The starting design is a helical minibinder of 85 residues, set against a DUF1508 domain-containing protein from Streptomycetaceae. Its first two helices lie along a target helix and reach the loops nearby. All structures and binding effects here are computed, not measured.

Target: MTGADIGEPNGTNGADNRNGRQGQAVGGGGRAGGGGTALGTRCQVAGDENGWYSWRLTASNGRVIALGAIAYPDDKACRAAFEGLCGQRARLSGGVQHTAESNGWIWRLRDADGRVQAESARAYERHSTCQAAYDRFRMLLVGLSEAEAVPWGDAN

Starting binder: MSREELKEALEILEMIIETIEAAGGREKALRMIVDVKEKHLKNLGFSEEWERMYRAVEEGEGAYEELLRIAKDLYRRTREELEAQ

In silico complex, binder last:
Amino acid sequence: MTGADIGEPNGTNGADNRNGRQGQAVGGGGRAGGGGTALGTRCQVAGDENGWYSWRLTASNGRVIALGAIAYPDDKACRAAFEGLCGQRARLSGGVQHTAESNGWIWRLRDADGRVQAESARAYERHSTCQAAYDRFRMLLVGLSEAEAVPWGDAN
Amino acid sequence: MSREELKEALEILEMIIETIEAAGGREKALRMIVDVKEKHLKNLGFSEEWERMYRAVEEGEGAYEELLRIAKDLYRRTREELEAQ
Repeated sequence: MTGADIGEPNGTNGADNRNGRQGQAVGGGGRAGGGGTALGTRCQVAGDENGWYSWRLTASNGRVIALGAIAYPDDKACRAAFEGLCGQRARLSGGVQHTAESNGWIWRLRDADGRVQAESARAYERHSTCQAAYDRFRMLLVGLSEAEAVPWGDAN
Repeated sequence: MSREELKEALEILEMIIETIEAAGGREKALRMIVDVKEKHLKNLGFSEEWERMYRAVEEGEGAYEELLRIAKDLYRRTREELEAQ
């Protein structure tokens, strides 16, 4: 995906000079990549005051979709962990669980060793809403694993 | 639906829209979305709309645009219902 990414609904990507626009419509077999280029969905890595890094996946409106549950010693390790999560999604297991602390529902995603790799950013009042949020995250992981690159965002 | 139920429905519909947008025109991804979202849409009372999404994916061509149109229309109608209360 590039400047003429998917020909974003405005169609600017099909042309140039007069012939259309600048650049070529490089949407090839990746035409669907426009969706996979996260039209607003970003994975952001940030360090805390102690020098530990974690990732978060955010929607276009800024809402946090998922939080990485593990802190990493540097930015590169954190990015590699998220990429690994996308690549190994079939070996991950997870679901919605009740939590008495918030009197609500959260979701968690675990690796084969049982370690929580990702979790919901908040508790939900209804199981169905939490299930929908978990399903969204899993579907986004599929899309990210099929995209040409993870849509990294700037640190917030 | 109560005001609270409408607010939750909007949240779920927003998640569905985001998932469709991330899939783009990839047929396999759109098919997975339809399968995964069946229960959510039916629980919200949108079985007919889910069936239209299912048929669009079965036909293939134009599925992305159709799914997105259906989901956004559901969102708009649900928001209008909430605002009318």

In the middle, binder Ile12 and Met15 rest on target Ala132, while binder Thr19, Met32, Ile33 and Val36 gather around target Met139. Salt bridges surround them: binder Glu8, Glu11, Glu14 and Glu18 pair with target Arg126, Arg122, Arg63 and Arg136 respectively, and binder Arg26 pairs with target Glu146.

## Design 1: p.Thr19Leu

The p.Thr19Leu variant is predicted to engage the target about as strongly as the starting design. In helix 1, threonine touches target Met139; the larger leucine also reaches Arg136 and Leu140, and the pose shifts. The extra contact brings no clear advantage, so the starting design remains the current lead.

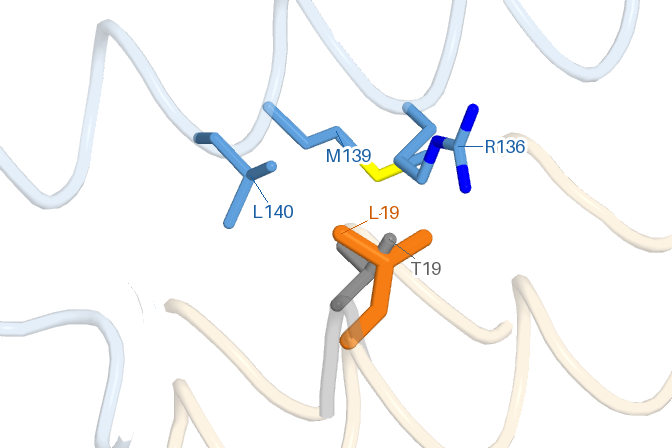
Binder p.Thr19Leu, with the old side chain in gray, the new in orange, and target Arg136, Met139 and Leu140 in blue. Dashes in these pictures mark polar contacts in a single prediction; the text goes by what most predictions agree on, which may be fewer bonds.

## Design 2: p.Glu8Trp + p.Arg26Gln

With p.Glu8Trp + p.Arg26Gln, affinity will probably fall sharply. Neither neutral replacement can keep the original salt bridge, to target Arg126 or Glu146. No reliable pose emerges, and the two effects cannot be separated.

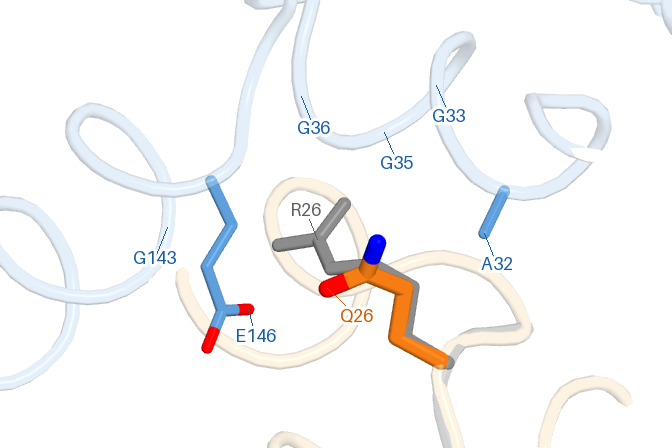
Binder p.Arg26Gln, overlaid on the earlier pose near target Gly143 and Glu146.

## Design 3: p.Glu8Asp + p.Glu11His

The pair p.Glu8Asp + p.Glu11His is expected to lower affinity greatly. These helix 1 glutamates pair with target Arg126 and Arg122. Aspartate has less reach and histidine lacks the negative charge; either could matter, but the variant cannot be placed with confidence.

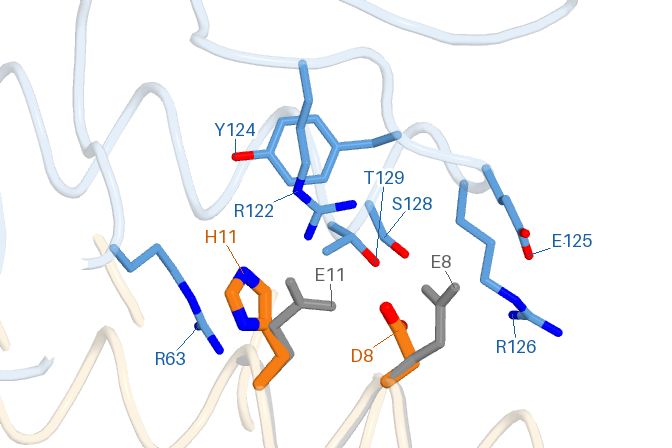
Binder p.Glu8Asp + p.Glu11His, overlaid on the earlier pose near target Arg122, Arg126 and Thr129.

## Design 4: p.Arg26Leu

As for p.Arg26Leu, the binder ends up with far weaker predicted binding and no dependable pose. This single swap removes the loop arginine that pairs with target Glu146, suggesting that the salt bridge helps anchor this end of the interface.

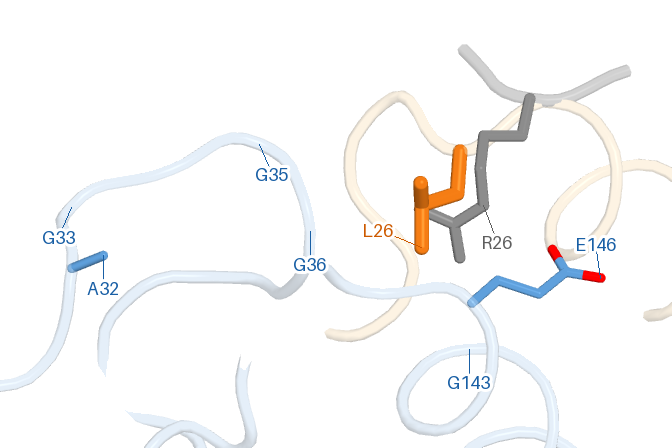
Binder p.Arg26Leu with target Gly35, Gly143 and Glu146.

## Design 5: p.Arg26Trp + p.His40Met

The p.Arg26Trp + p.His40Met variant is modelled as engaging the target much less strongly than the current lead. Besides removing the partner of target Glu146, it replaces a helix 2 histidine that hydrogen-bonds to target Asp135. Both losses may count, though the new arrangement is uncertain.

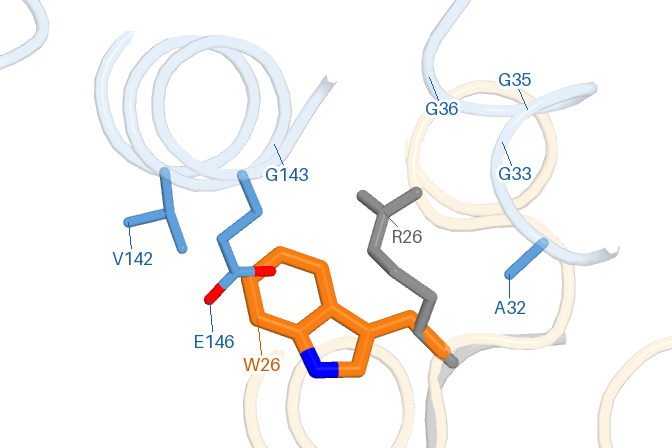
Binder p.Arg26Trp, overlaid on the earlier pose near target Val142, Gly143 and Glu146.

## Design 6: p.Glu11His + p.Ile33Lys

Given p.Glu11His + p.Ile33Lys, affinity will probably drop steeply. One swap removes the acid facing target Arg122, and the other puts a charge where isoleucine lies against target Met139. Both look unfavorable, but there is no trustworthy pose to check.

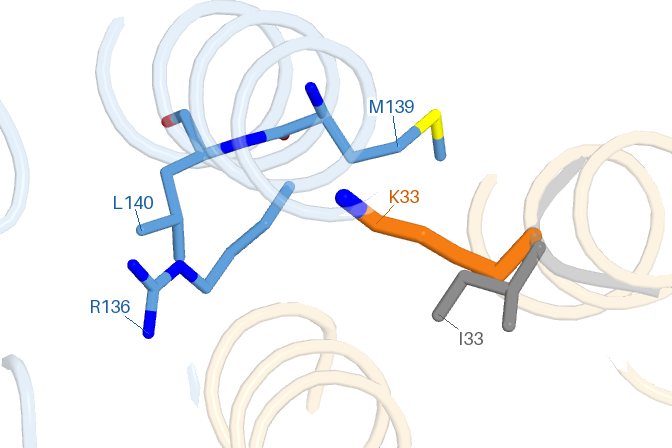
Binder p.Ile33Lys, overlaid on the earlier pose near target Arg136, Met139 and Leu140.

## Design 7: p.Ile12Ser + p.Arg26Val

Together, p.Ile12Ser + p.Arg26Val are expected to cut affinity severely. Serine offers little nonpolar surface to target Ala132, and valine cannot pair with target Glu146. The placement is unresolved, and losing the arginine might be explanation enough.

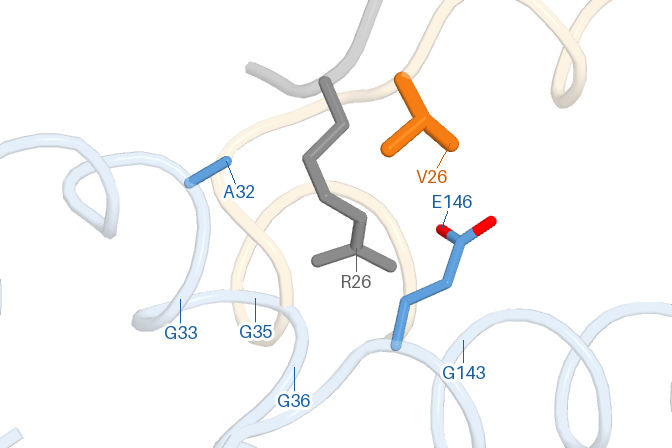
Binder p.Arg26Val, overlaid on the earlier pose near target Gly143 and Glu146.

## Design 8: p.Val36Thr

With p.Val36Thr, the binder ends up binding better in the prediction. Valine in helix 2 leans on target Asp135 and Met139, whereas the similarly sized, more polar threonine holds no consistent contact. The binder shifts, bringing its Glu18 and Glu21 onto target Leu39 and its Thr19 onto target Arg136, while its His40 loses the hydrogen bond to target Asp135. The gain may come from this repositioning. This becomes the current lead.

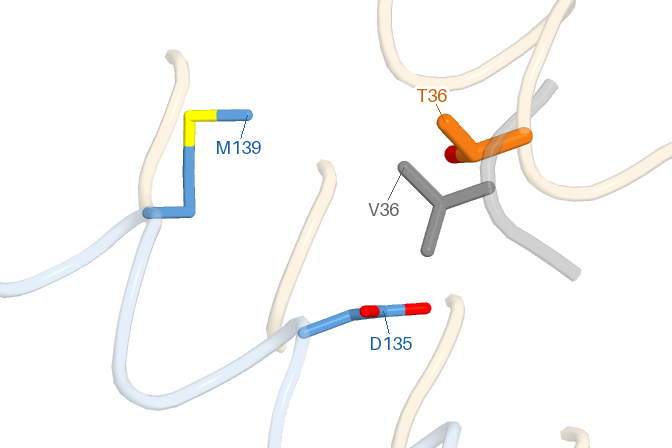
Binder p.Val36Thr with target Asp135 and Met139.

## Design 9: p.Glu14Arg + p.Glu21Pro

The p.Glu14Arg + p.Glu21Pro variant is predicted to engage the target far more weakly than the current lead. The first swap reverses the charge facing target Arg63. The second replaces a residue touching target Leu39 with proline, which tends to disrupt helices. Without a credible pose, both remain suspects.

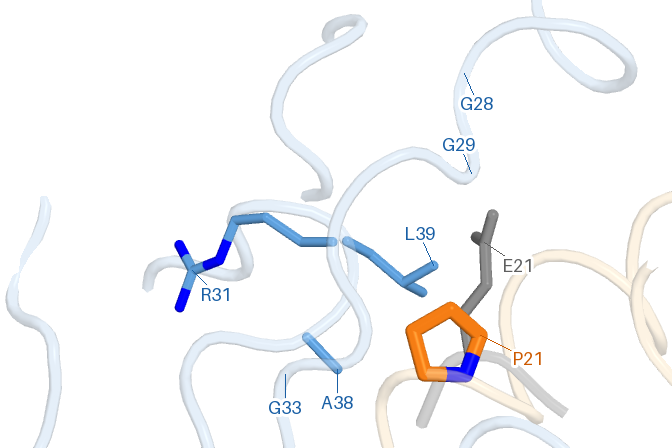
Binder p.Glu21Pro, overlaid on the earlier pose near target Ala38 and Leu39.

## Design 10: p.Arg26Ser

After p.Arg26Ser, affinity will probably decrease a great deal. Serine is too short and lacks the charge to bridge to target Glu146, and no clear pose is found. Small polar and hydrophobic replacements both fare badly, which points to the missing arginine as the cause.

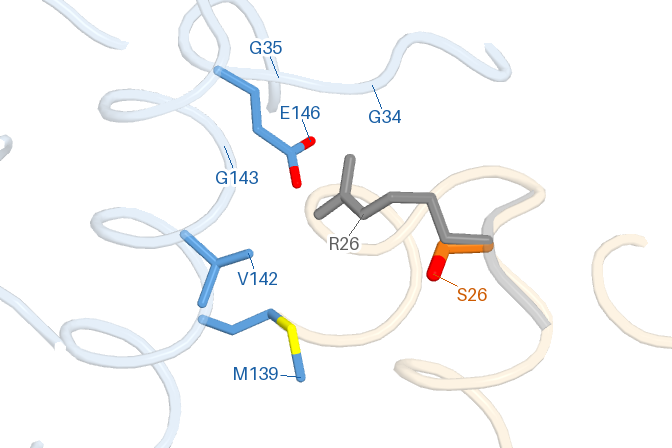
Binder p.Arg26Ser, overlaid on the earlier pose near target Val142 and Glu146.

## Design 11: p.Arg26Asn + p.Arg79Ser

Combining p.Arg26Asn + p.Arg79Ser is expected to lower affinity drastically, leaving the pose uncertain. Binder Arg79, in helix 4, has no regular contact with the target, so the lost pairing with target Glu146 is the likelier reason.

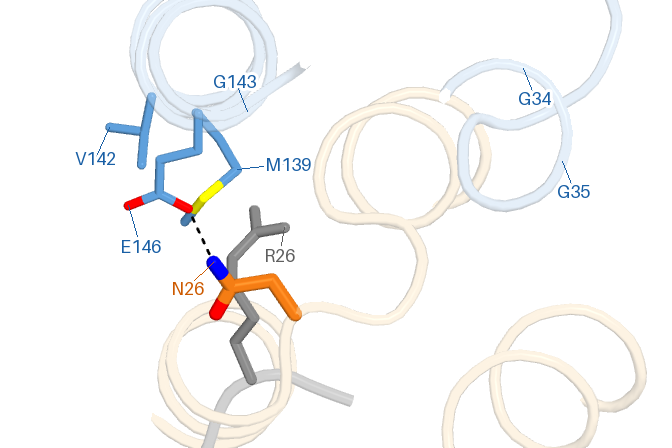
Binder p.Arg26Asn with target Val142, Gly143 and Glu146.

## Design 12: p.Thr19Leu

As for p.Thr19Leu, now alongside binder Thr36, predicted binding ends up far worse. Binder Thr19 touches target Arg136 and Met139 in the current lead, and the leucine variant has no convincing placement. The same swap is neutral in the starting design, so perhaps the shifted interface accommodates it less easily.

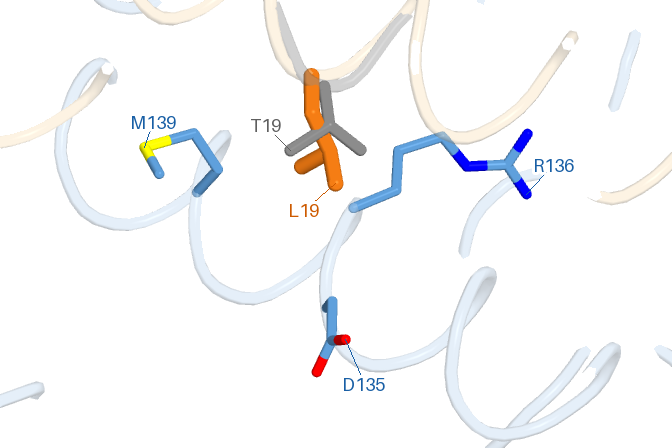
Binder p.Thr19Leu, overlaid on the earlier pose near target Asp135, Arg136 and Met139.

## Design 13: p.Ala29Leu

The p.Ala29Leu variant is computed to engage the target less strongly than the current lead. Alanine in helix 2 sits against target Met139; leucine meets Gly143 instead, and the binder moves. Its Glu18 gains a salt bridge to target Arg63 but loses packing against Leu39 and Arg136, and its Thr19 also leaves Arg136. Those losses may outweigh the gains.

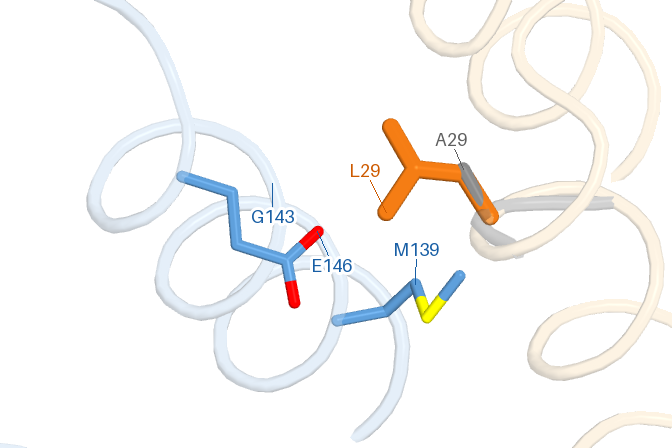
Binder p.Ala29Leu with target Met139, Gly143 and Glu146, the old binder overlaid on the new pose.

## Design 14: p.Ile12Thr + p.Arg79Asp

With p.Ile12Thr + p.Arg79Asp, affinity will probably plunge. Threonine trims the hydrophobic side chain now touching target Thr129, while the charge reversal at binder position 79 could act indirectly. No firm pose is available, and neither swap is tested alone.

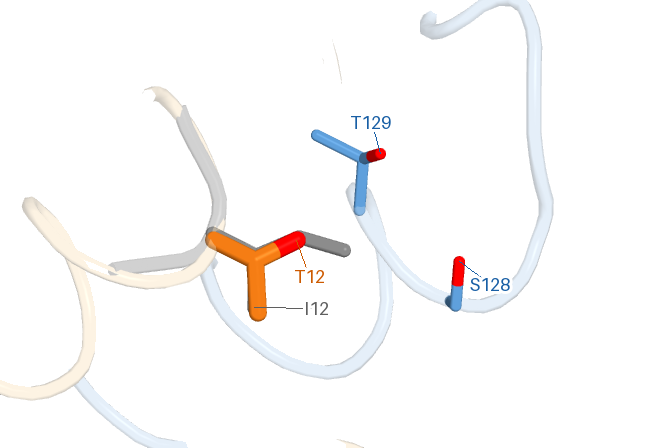
Binder p.Ile12Thr, overlaid on the earlier pose near target Ser128 and Thr129.

## Design 15: p.Ala29Leu + p.Lys37Phe

The pair p.Ala29Leu + p.Lys37Phe is expected to raise affinity greatly. Binder Leu29 only grazes target Met139 and Gly143. At position 37 in helix 2, lysine's salt bridge to target Asp135 gives way to a phenylalanine brushing target Ala132 and Arg136. As the pose shifts, binder Lys28 pairs with target Glu146, and binder Glu18 trades packing for polar bonds to target Asn61 and Arg63.

Since Leu29 alone fares worse, Phe37 makes the difference in this background, although its light contacts hardly explain so large a gain. Both swaps enter the current lead.

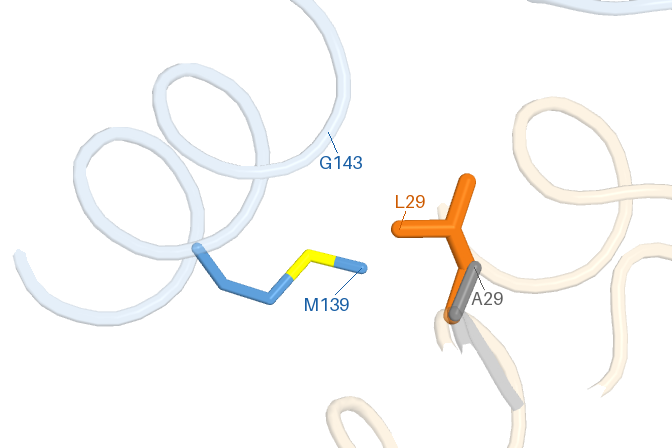
Binder p.Ala29Leu with target Met139 and Gly143, the old binder overlaid on the new pose.

## Design 16: p.Glu14Asp + p.Thr19Leu

With p.Glu14Asp + p.Thr19Leu, the binder ends up with better modelled binding. Its Asp14 keeps the salt bridge to target Arg63 without glutamate's packing, and its Leu19 touches target Arg136 and Met139 just as threonine does. Another shift brings binder Ala22 onto target Leu39 and binder Leu29 onto target Thr37. Binder Glu18 exchanges its bonds to target Asn61, Arg63 and Arg136 for a hydrogen bond to the Ser60 backbone. Neither swap can take sole credit, and both are carried forward.

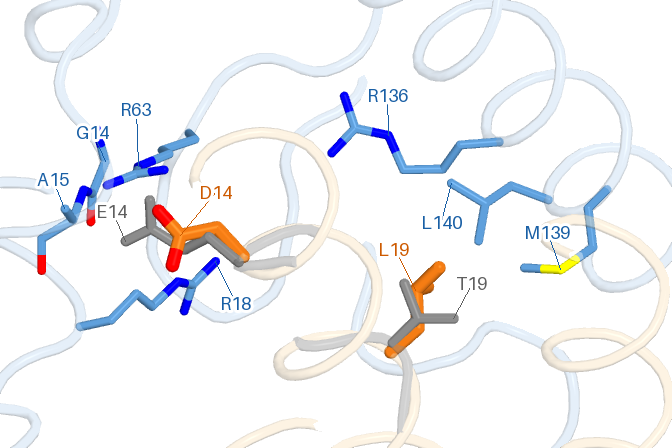
Binder p.Glu14Asp + p.Thr19Leu with target Arg63, Arg136 and Met139, the old binder overlaid on the new pose.

## Design 17: p.Glu8Leu + p.Ile33Trp

The p.Glu8Leu + p.Ile33Trp variant is predicted to engage the target much more weakly than the current lead. Leucine can keep neither the salt bridge to target Arg126 nor the hydrogen bond to Ser128, and tryptophan may crowd target Met139. The pose is too uncertain to confirm either explanation.

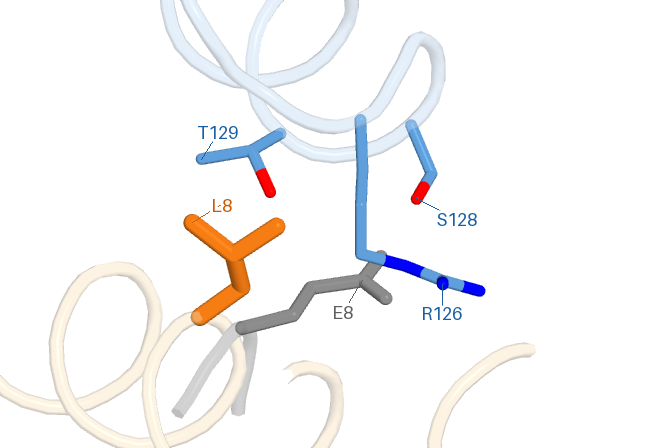
Binder p.Glu8Leu, overlaid on the earlier pose near target Arg126, Ser128 and Thr129.

## The final design and what the target favors

The best overall is design 16, carrying p.Glu14Asp + p.Thr19Leu + p.Ala29Leu + p.Val36Thr + p.Lys37Phe. It is predicted to bind far better than the starting design, with a confidently modelled interface.

Final binder: MSREELKEALEILDMIIELIEAAGGREKLLRMIVDTFEKHLKNLGFSEEWERMYRAVEEGEGAYEELLRIAKDLYRRTREELEAQ

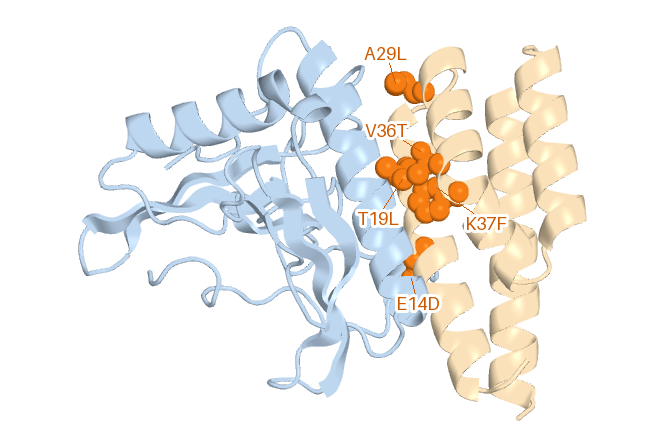
The final complex, with the target in pale blue, the binder in pale orange and the changed side chains as orange spheres.

The predictions favor a hydrophobic center: binder Ile12 and Met15 over target Ala132, and binder Leu19, Met32 and Ile33 around target Met139. Beside it, binder Ala22 and Leu29 cover target Leu39. Threonine is preferred to valine at binder position 36, and in the final pose it joins binder Lys39 and His40 around target Asp135. Leucines at binder positions 19 and 29 depend on context, appearing in improved designs only together with Asp14 and Phe37 respectively.

Around the rim, the predictions favor complementary charge, with acids at binder positions 8, 11 and 14 facing target Arg126, Arg122 and Arg63, and a basic residue facing target Glu146. Binder Lys28 fills that last role in the final pose, but Arg26 is worth keeping, since every design replacing it fares far worse. They argue against removing these charges, making binder position 12 polar, putting charge or great bulk at 33, or placing proline in helix 1. Apart from Arg26, those cautions rest on paired swaps and are less certain.